Editing a minibinder against a Haladaptatus DUF7344 protein

The starting design is a 67-residue minibinder with three helices, modelled against a DUF7344 domain-containing protein from Haladaptatus. Nothing here is measured in a laboratory: both the structures and the effect of each edit are computed predictions.

The target, which may be one domain of the full protein: MVTNTHTNHHDDTRVPSTSELFSIYGHHQRRIALRYLLDHECPVSLDELATFVVEHEAVCTDDRRCVSIELHHNHLPRLDCHGCIEYDIDTNTVERAFDDPTLKTAFERATGTFG

The starting design: MIEVIRENIEFLERIDVSNKALIRMNANFISVLLEAALAEASSEEELSTIQMLRDKFYRIVKRLRSQ

A model of the two together, with the target as the first chain:
């Protein structure tokens, strides 16, 4: 297993770390997907997420197929690996998101989300 | 780090000026990225590149606000 999983600065959980900023929140599609998951109850399907991401990115020319591929193969596994969500690759379903309310706070701080 | 910042600035440039909420959200995030990158910069070359990106970012934000 991991030989050095030690994280320092646990007292900074309200402020996302540099690693979190770049690795978790660094791609706009991941931020849009997390925004959807914040506002909607799980389970949430890949199809549902891809549709929201495409529509929210109205300024981009990406089609839904491309977004779905990136979500399934890159973004959702990355979010799962960091503990933000639980993604079932066999059923293409996000089973859980934001179980820890400090993750919600960190995301809102990183993105400045308000109405 | 630098590539992530550059990609986010490019996305910000493409957002329609009428979508103020999306602009604000992405601009706030880029500000946070730049701050973290400046704190982590370990060479003068890296610092110079990040500062150049910050200057570009400020110009884009100023232009978007004047629309």
């Amino acid at each position: 297993m991991v030989t050095n999983t030690h994280t320092n600065h646990h007292d900074d959980t309200r402020v996302p770390s540099t690693s979190e900023l770049f690795s978790i929140y660094g791609h706009h599609q991941r931020r849009i997907a997390l925004r959807y998951l914040l506002d909607h109850e799980c389970p949430v399907s890949l199809d549902e997420l891809a549709t929201f991401v495409v529509e929210h990115e109205a300024v981009c020319t990406d089609d839904r197929r491309c977004v779905s591929i990136e979500l399934h193969h890159n973004h959702l596994p990355r979010l799962d690996c960091h503990g933000c969500i639980e993604y079932d690759i066999d059923t293409n379903t996000v089973e859980r998101a934001f179980d820890d309310p400090t993750l919600k706070t960190a995301f809102e701080r990183a993105t400045g989300t308000f109405g | 780090m630098i590539e992530v910042i550059r990609e986010n600035i490019e996305f910000l440039e493409r957002i329609d000026v009428s979508n103020k909420a999306l602009i604000r959200m992405n601009a706030n995030f880029i500000s946070v990225l730049l701050e973290a990158a400046l704190a982590e910069a370990s060479s003068e070359e890296e610092l110079s590149t990040i500062q150049m990106l910050r200057d570009k970012f400020y110009r884009i934000v100023k232009r978007l606000r004047s629309q």

The binder meets the target with its first two helices. Binder M1, V4, I5 and L33 gather around target F22, while binder V32 and L33 cover target L21. Binder F29 lies against target Y25, G26, R31 and A110, and binder N8 and N26 hydrogen-bond to target R31. Each variant is made from, and compared with, the template, meaning the best design so far. Edited positions are always the binder's.

Q: What happens with V to T at position 4, in helix 1, and L to Q at position 33, in helix 2?

A: Predicted affinity falls sharply, and the variant cannot be placed with confidence. Binder V4 rests on target F22 and G26, and binder L33 on target L21 and F22. Making both polar probably leaves this greasy patch poorly covered.

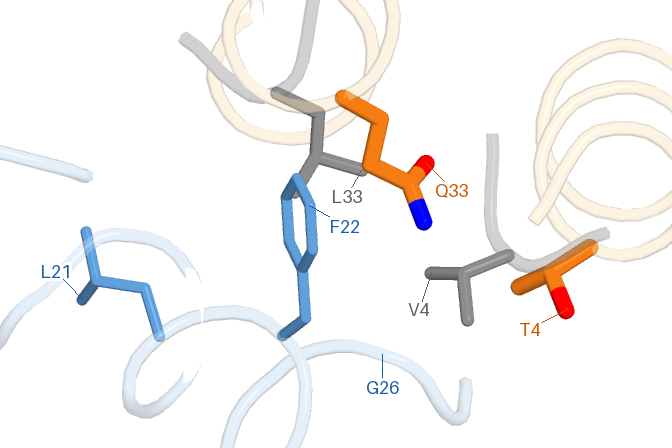
V to T at position 4 and L to Q at position 33 near target L21, F22 and G26, with old side chains gray, new ones orange and target residues blue. Throughout, dashed lines are the polar contacts of just the one model drawn; the text counts only contacts that most of the models share.

Q: What about L to M at position 22 with F to Q at position 29, both in helix 2?

A: There is a large fall in predicted affinity, with no reliable pose. Binder L22 only grazes target H56, whereas binder F29 sits at the heart of the interface. Trading that broad ring for an amide is the likelier cause, though the edits are not separated.

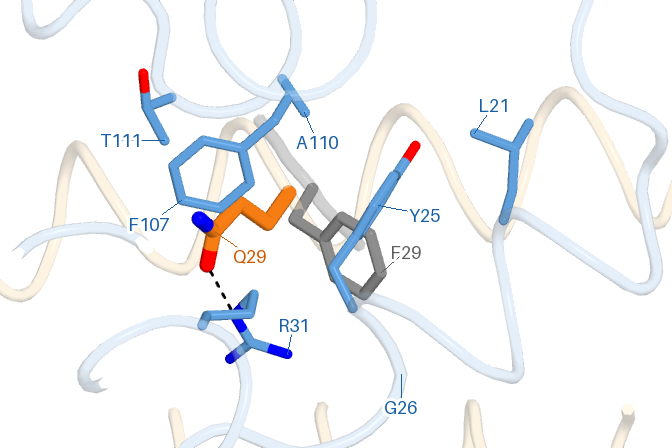
F to Q at position 29, among target Y25, G26, R31 and A110.

Q: Suppose helix 2 takes F to E at position 29 and L to G at position 33?

A: Predicted affinity drops steeply, and the docking becomes uncertain. Glutamate puts a charge where the ring meets target Y25 and A110, while glycine offers target L21 and F22 no side chain and may loosen the helix.

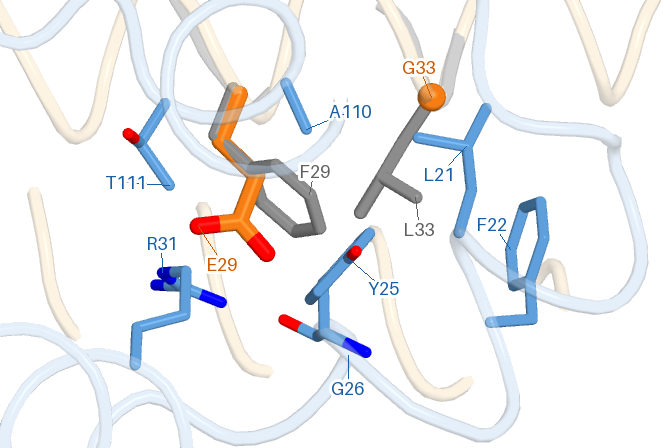
F to E at position 29 and L to G at position 33, laid onto the template's pose near target L21, F22 and Y25.

Q: How do Y to R at position 58 and R to F at position 65, in helix 3, fare?

A: Predicted affinity rises, and this variant becomes the template. Neither position touches the target steadily before or after, so the contacts do not explain the gain.

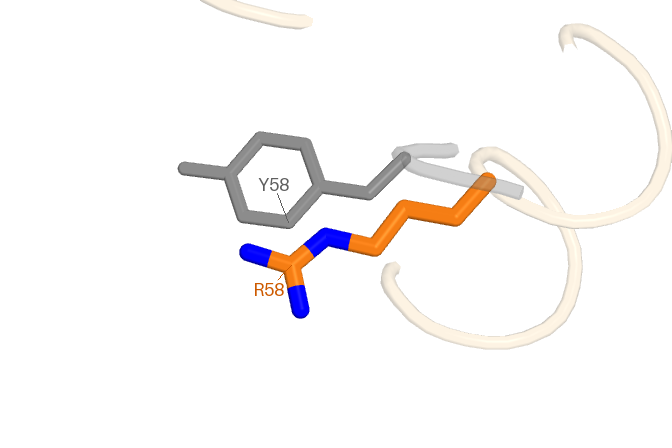
Y to R at position 58, with no target residue close enough to draw.

Q: What follows from N to E at position 26 and L to Q at position 33, in helix 2?

A: The pair raises predicted affinity, and both edits are carried forward. At binder position 26, a hydrogen bond to target R31 becomes a salt bridge, a plausible source of the gain. Binder L22 and M25 also settle onto target I32, and M25 onto target R31. Binder Q33 keeps target F22 but lets go of target L21, and binder V4, I5 and V32 lose contacts on that patch. Since glutamine is tolerated here, its earlier loss probably involves the threonine at position 4 or the absence of this salt bridge.

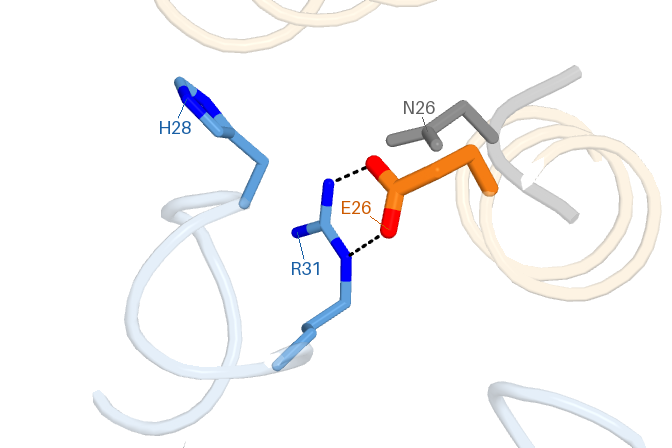
N to E at position 26, beside target H28 and R31.

Q: And F to V at position 29 with E to S at position 40, further along helix 2?

A: Predicted affinity falls far, leaving no trustworthy pose. Binder F29 now spans target L21, F22, Y25, G26, R31 and A110, and valine is probably too short to do likewise. Binder E40 merely brushes target T18, so it is the lesser suspect.

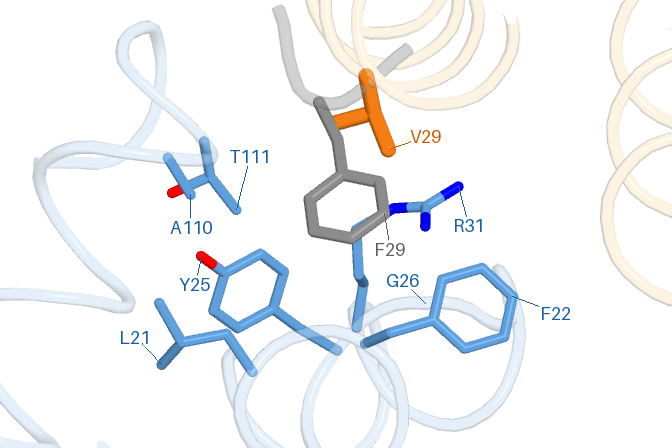
F to V at position 29, surrounded by target L21, F22, Y25, R31 and A110.

Q: What do Q to Y at position 33 and F to R at position 65 do?

A: They lower predicted affinity greatly, and the binder's placement is unresolved. Tyrosine may be too bulky where binder Q33 meets target F22. The other edit undoes part of the earlier helix 3 change, however, so it could matter even without a steady contact.

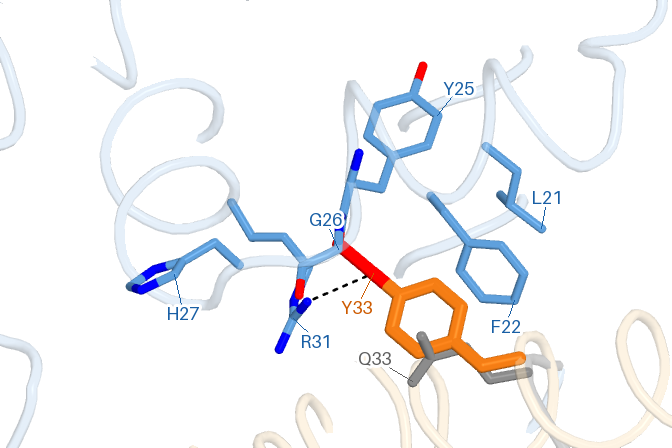
Q to Y at position 33, near target L21, F22, Y25 and G26.

Q: Take M to A at position 25 and E to K at position 26, neighbors in helix 2. What results?

A: A steep fall in predicted affinity results, without a dependable pose. Binder M25 reaches across target R31, I32, R35, T111 and T113, far more than alanine could cover. Lysine replaces the acidic partner of target R31 with a like charge, which should repel it.

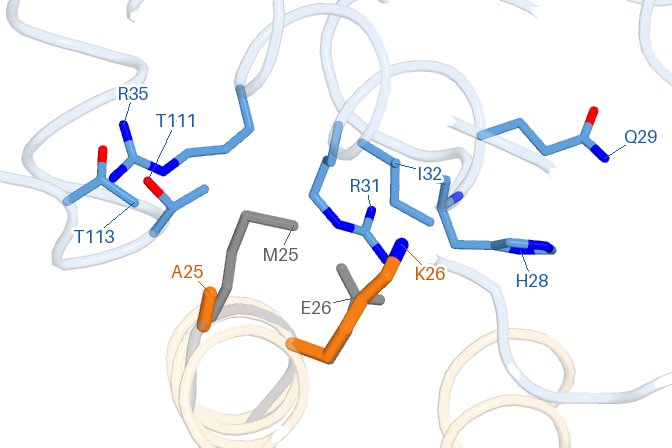
M to A at position 25 and E to K at position 26, laid onto the template's pose by target R31, I32 and R35.

Q: How about M to E at position 25 with Q to V at position 33?

A: Predicted affinity falls. The pose shifts, and binder E25 hydrogen-bonds to target H56 in place of methionine's broad packing. Binder V33 still touches target F22, but binder L22 leaves target I32 and E57. The new polar contact apparently does not repay the lost packing.

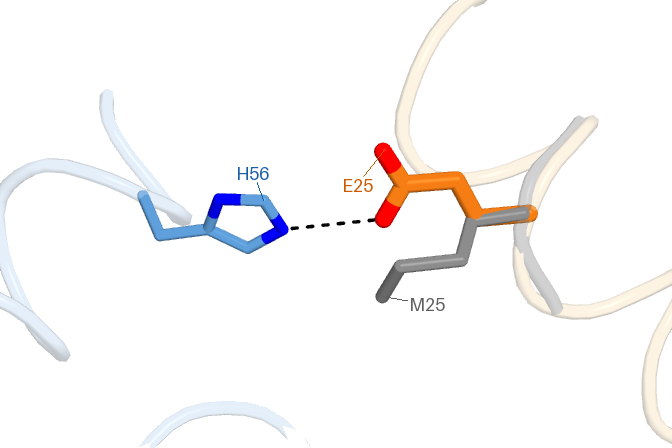
M to E at position 25 near target H56, with the old binder laid onto the new pose.

Q: What comes of N to L at position 19, in the loop before helix 2, and V to A at position 32, within that helix?

A: Predicted affinity is much lower, and no convincing arrangement emerges. Leucine's side chain cannot make the kind of hydrogen bond that links binder N19 to the backbone of target H56. Alanine shortens the side chain lying on target F22 and A110. Either loss could be responsible.

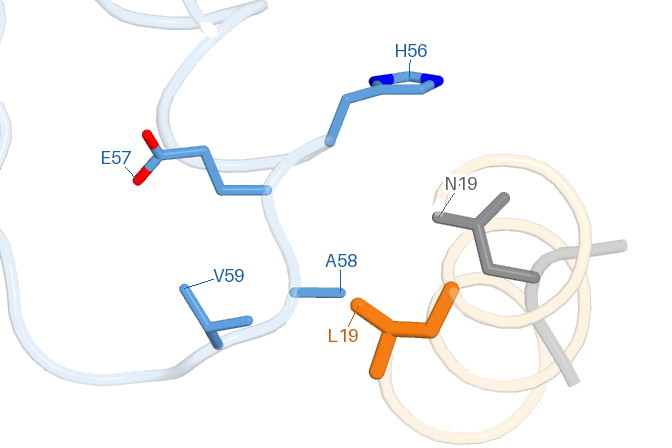
N to L at position 19, laid onto the template's pose beside target H56, E57, A58 and V59.

Q: What if the edits are M to W at position 25 and E to P at position 26?

A: Predicted affinity plunges, and the pose is uncertain. Proline removes the salt bridge to target R31 and tends to break a helix. Rigid tryptophan may also fit badly where flexible methionine lies against target I32 and T111.

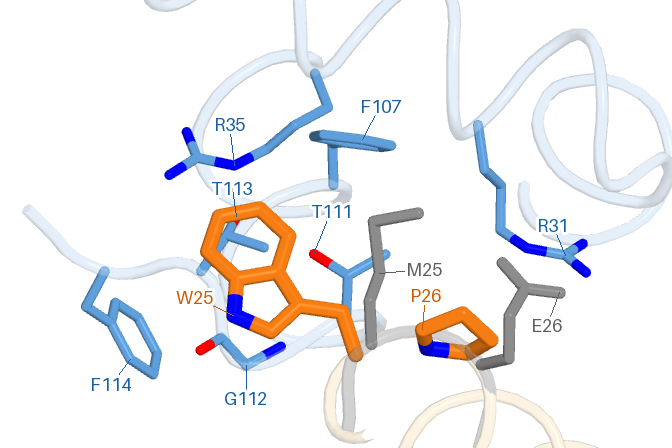
M to W at position 25 and E to P at position 26, laid onto the template's pose near target R31, R35 and T111.

Q: Where do R to Q at position 14, in helix 1, and N to Q at position 28, in helix 2, lead?

A: They lead to a large fall in predicted affinity and no settled placement. Binder R14 leans on target V59, and binder N28 on target T111. Side-chain length may matter at either spot, but these contacts hardly explain so great a loss.

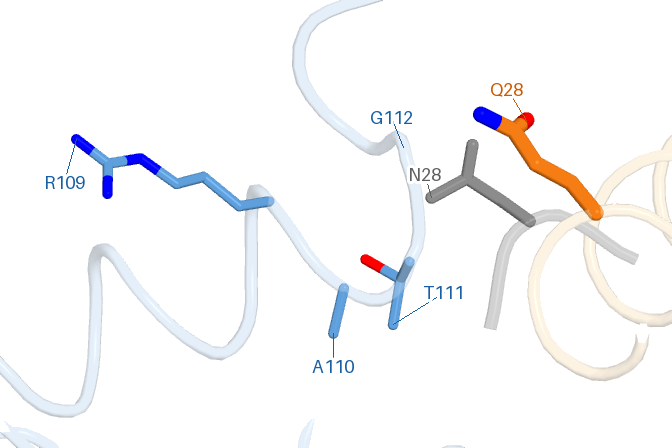
N to Q at position 28, beside target R109, A110, T111 and G112.

Q: How does the template respond to M to F at position 25 and N to S at position 28?

A: Its predicted affinity falls heavily, and the complex cannot be modelled confidently. Both original side chains touch target T111. Phenylalanine keeps position 25 hydrophobic, so the trouble may be its shape, or the shorter reach of serine.

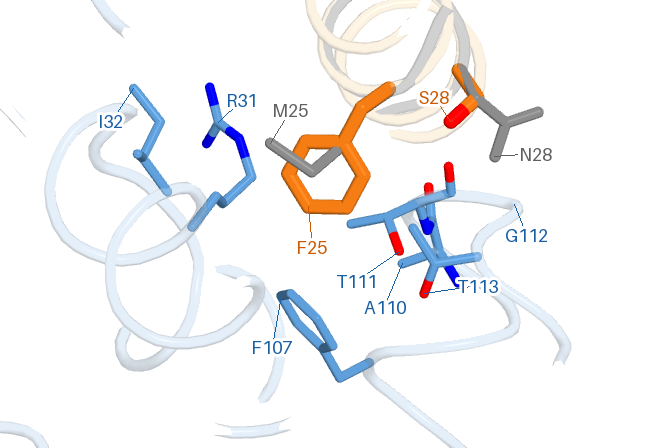
M to F at position 25 and N to S at position 28, laid onto the template's pose near target R31, I32 and T111.

Q: What about R to V at position 14 with R to M at position 24, in helix 2?

A: Predicted affinity sinks a long way, with no credible pose. Valine may not reach target V59 as binder R14 does, while binder R24 only skims target T111. Both variants that replace R14 fare badly, which is suggestive, but each carries another edit.

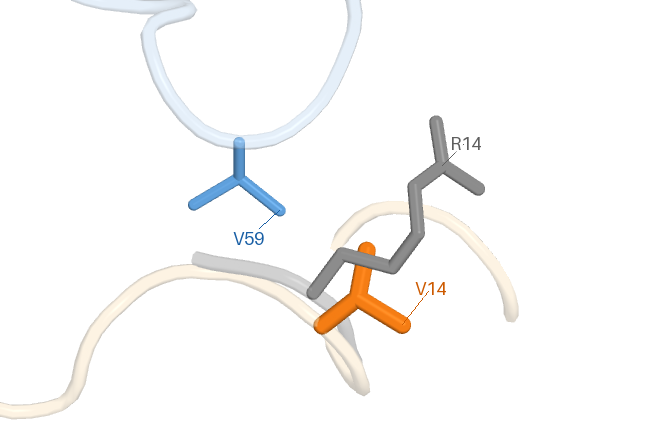
R to V at position 14, next to target V59.

Q: Consider D to R at position 16, in the loop, and M to I at position 25. What happens?

A: Predicted affinity falls sharply. Binder R16 gains a hydrogen bond to the backbone of target A58, which the aspartate scarcely reaches. Binder I25, though, only brushes target T111 and T113, giving up target R31, I32 and R35. A side chain that branches near the backbone seems a poor substitute for long, unbranched methionine.

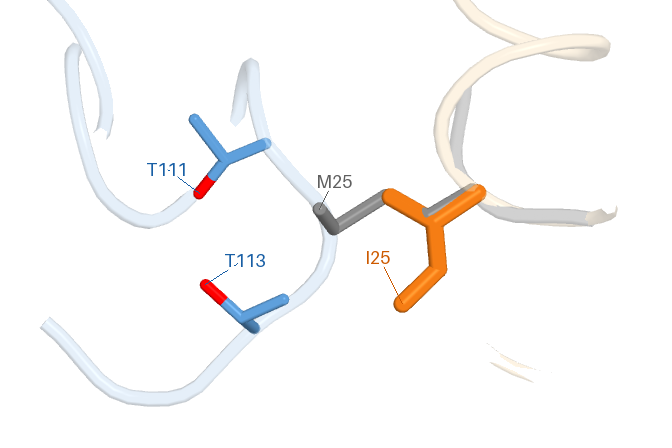
M to I at position 25 near target T111 and T113, with the old binder laid onto the new pose.

Q: What is the effect of E to K at position 26 with V to L at position 32?

A: The fall in predicted affinity is large, and the binding mode is unclear. Lysine again removes the salt bridge and brings a positive charge toward target R31, the likeliest explanation. Leucine might also crowd target F22 and A110, where binder V32 fits.

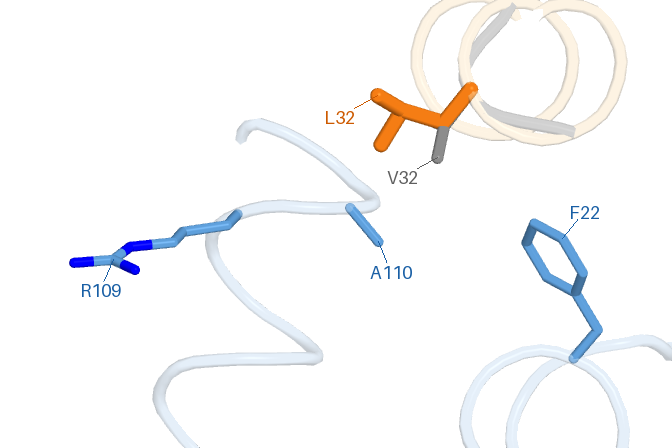
V to L at position 32, laid onto the template's pose by target F22, R109 and A110.

Q: And M to H at position 25 with F to A at position 29?

A: Predicted affinity drops far below the template's, with no pose to rely on. Both original residues pack widely, including against target R31. A more polar ring and a lone methyl group probably leave much of that surface uncovered.

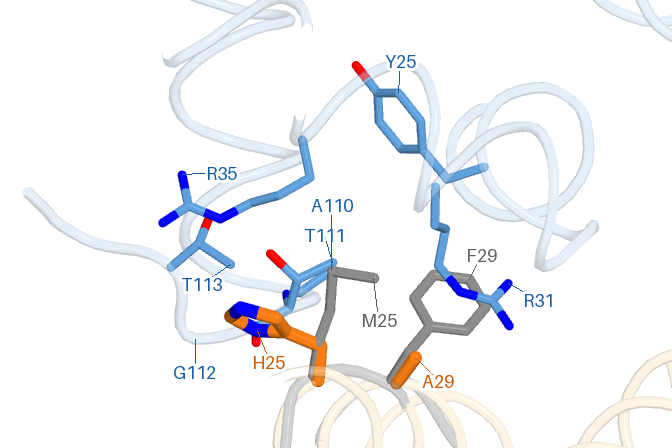
M to H at position 25 and F to A at position 29, laid onto the template's pose near target Y25, R31, R35 and A110.

Q: How do A to E at position 21 and Q to I at position 33, both in helix 2, turn out?

A: Predicted affinity rises, making this variant the template. Binder A21 has no steady contact, but E21 forms a salt bridge with target R35. Binder I33 covers both target L21 and F22, binder V4 and I5 return to target F22, and binder V32 moves from target F22 to L21. Binder F29 gives up target F22 and a backbone hydrogen bond to target A110. The charge pair and the restored hydrophobic cover may both contribute.

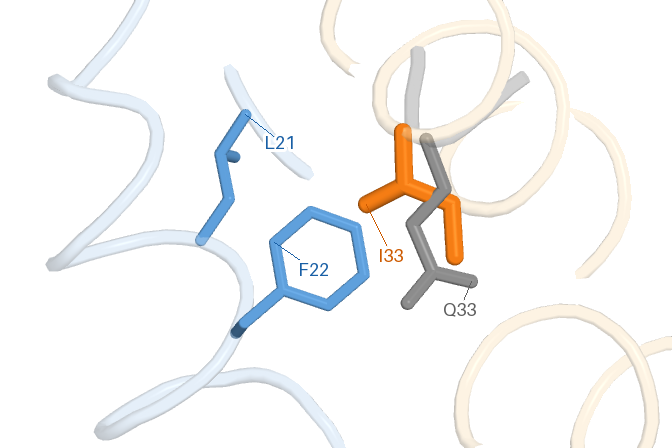
Q to I at position 33, against target L21 and F22.

Q: What happens with F to Y at position 11, in helix 1, and I to V at position 33?

A: Predicted affinity falls, so the template stands. Binder Y11 keeps the ring's contacts with target H28, E57 and V59 and adds a hydrogen bond to the backbone of target E57. Binder V33 still meets target L21 and F22. Despite some new contacts elsewhere, binder E21 loses its salt bridge, binder L22 leaves target I32 and binder M25 leaves target R31, losses that may outweigh the gains.

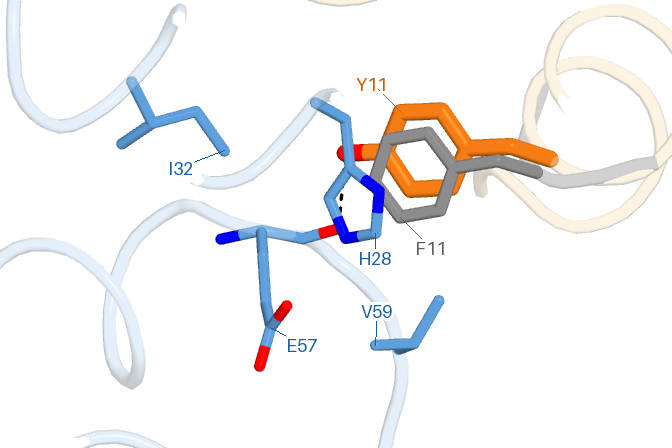
F to Y at position 11, near target H28, I32, E57 and V59.

The best design overall carries A to E at position 21, N to E at position 26, L to I at position 33, Y to R at position 58 and R to F at position 65. Its predicted affinity is far above the starting design's, and its interface is modelled with confidence.

Its sequence: MIEVIRENIEFLERIDVSNKELIRMEANFISVILEAALAEASSEEELSTIQMLRDKFRRIVKRLFSQ

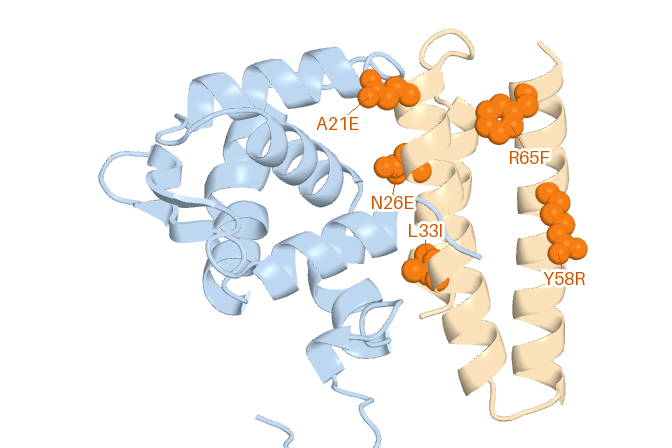
The whole final complex, with the target pale blue, the binder pale orange and side chains that differ from the start as orange spheres.

What, then, does this target want? Every variant changes two positions, so each preference is an inference. The predictions favor acidic side chains at binder positions 21 and 26, facing target R35 and R31. They favor flexible methionine at position 25, across target R31, I32, R35 and T111, and phenylalanine at position 29, against target Y25, G26 and A110. Every variant replacing either of those two loses predicted affinity.

Over target L21 and F22, the predictions favor a hydrophobic cluster of binder M1, V4, I5, V32 and I33, although glutamine at position 33 is tolerated alongside E26. Around the edge, the best design retains the hydrogen-bonding asparagines at positions 8, 19 and 28, with binder F11 and R14 on target V59. Binder R58 and F65 are favored as a pair, for no evident reason.

The predictions argue against lysine or proline at position 26, smaller or polar residues at position 29, and shorter, branched, charged or ring-bearing substitutes at position 25. They also discourage gaining a hydrogen bond at the rim when central packing or a salt bridge is lost in exchange.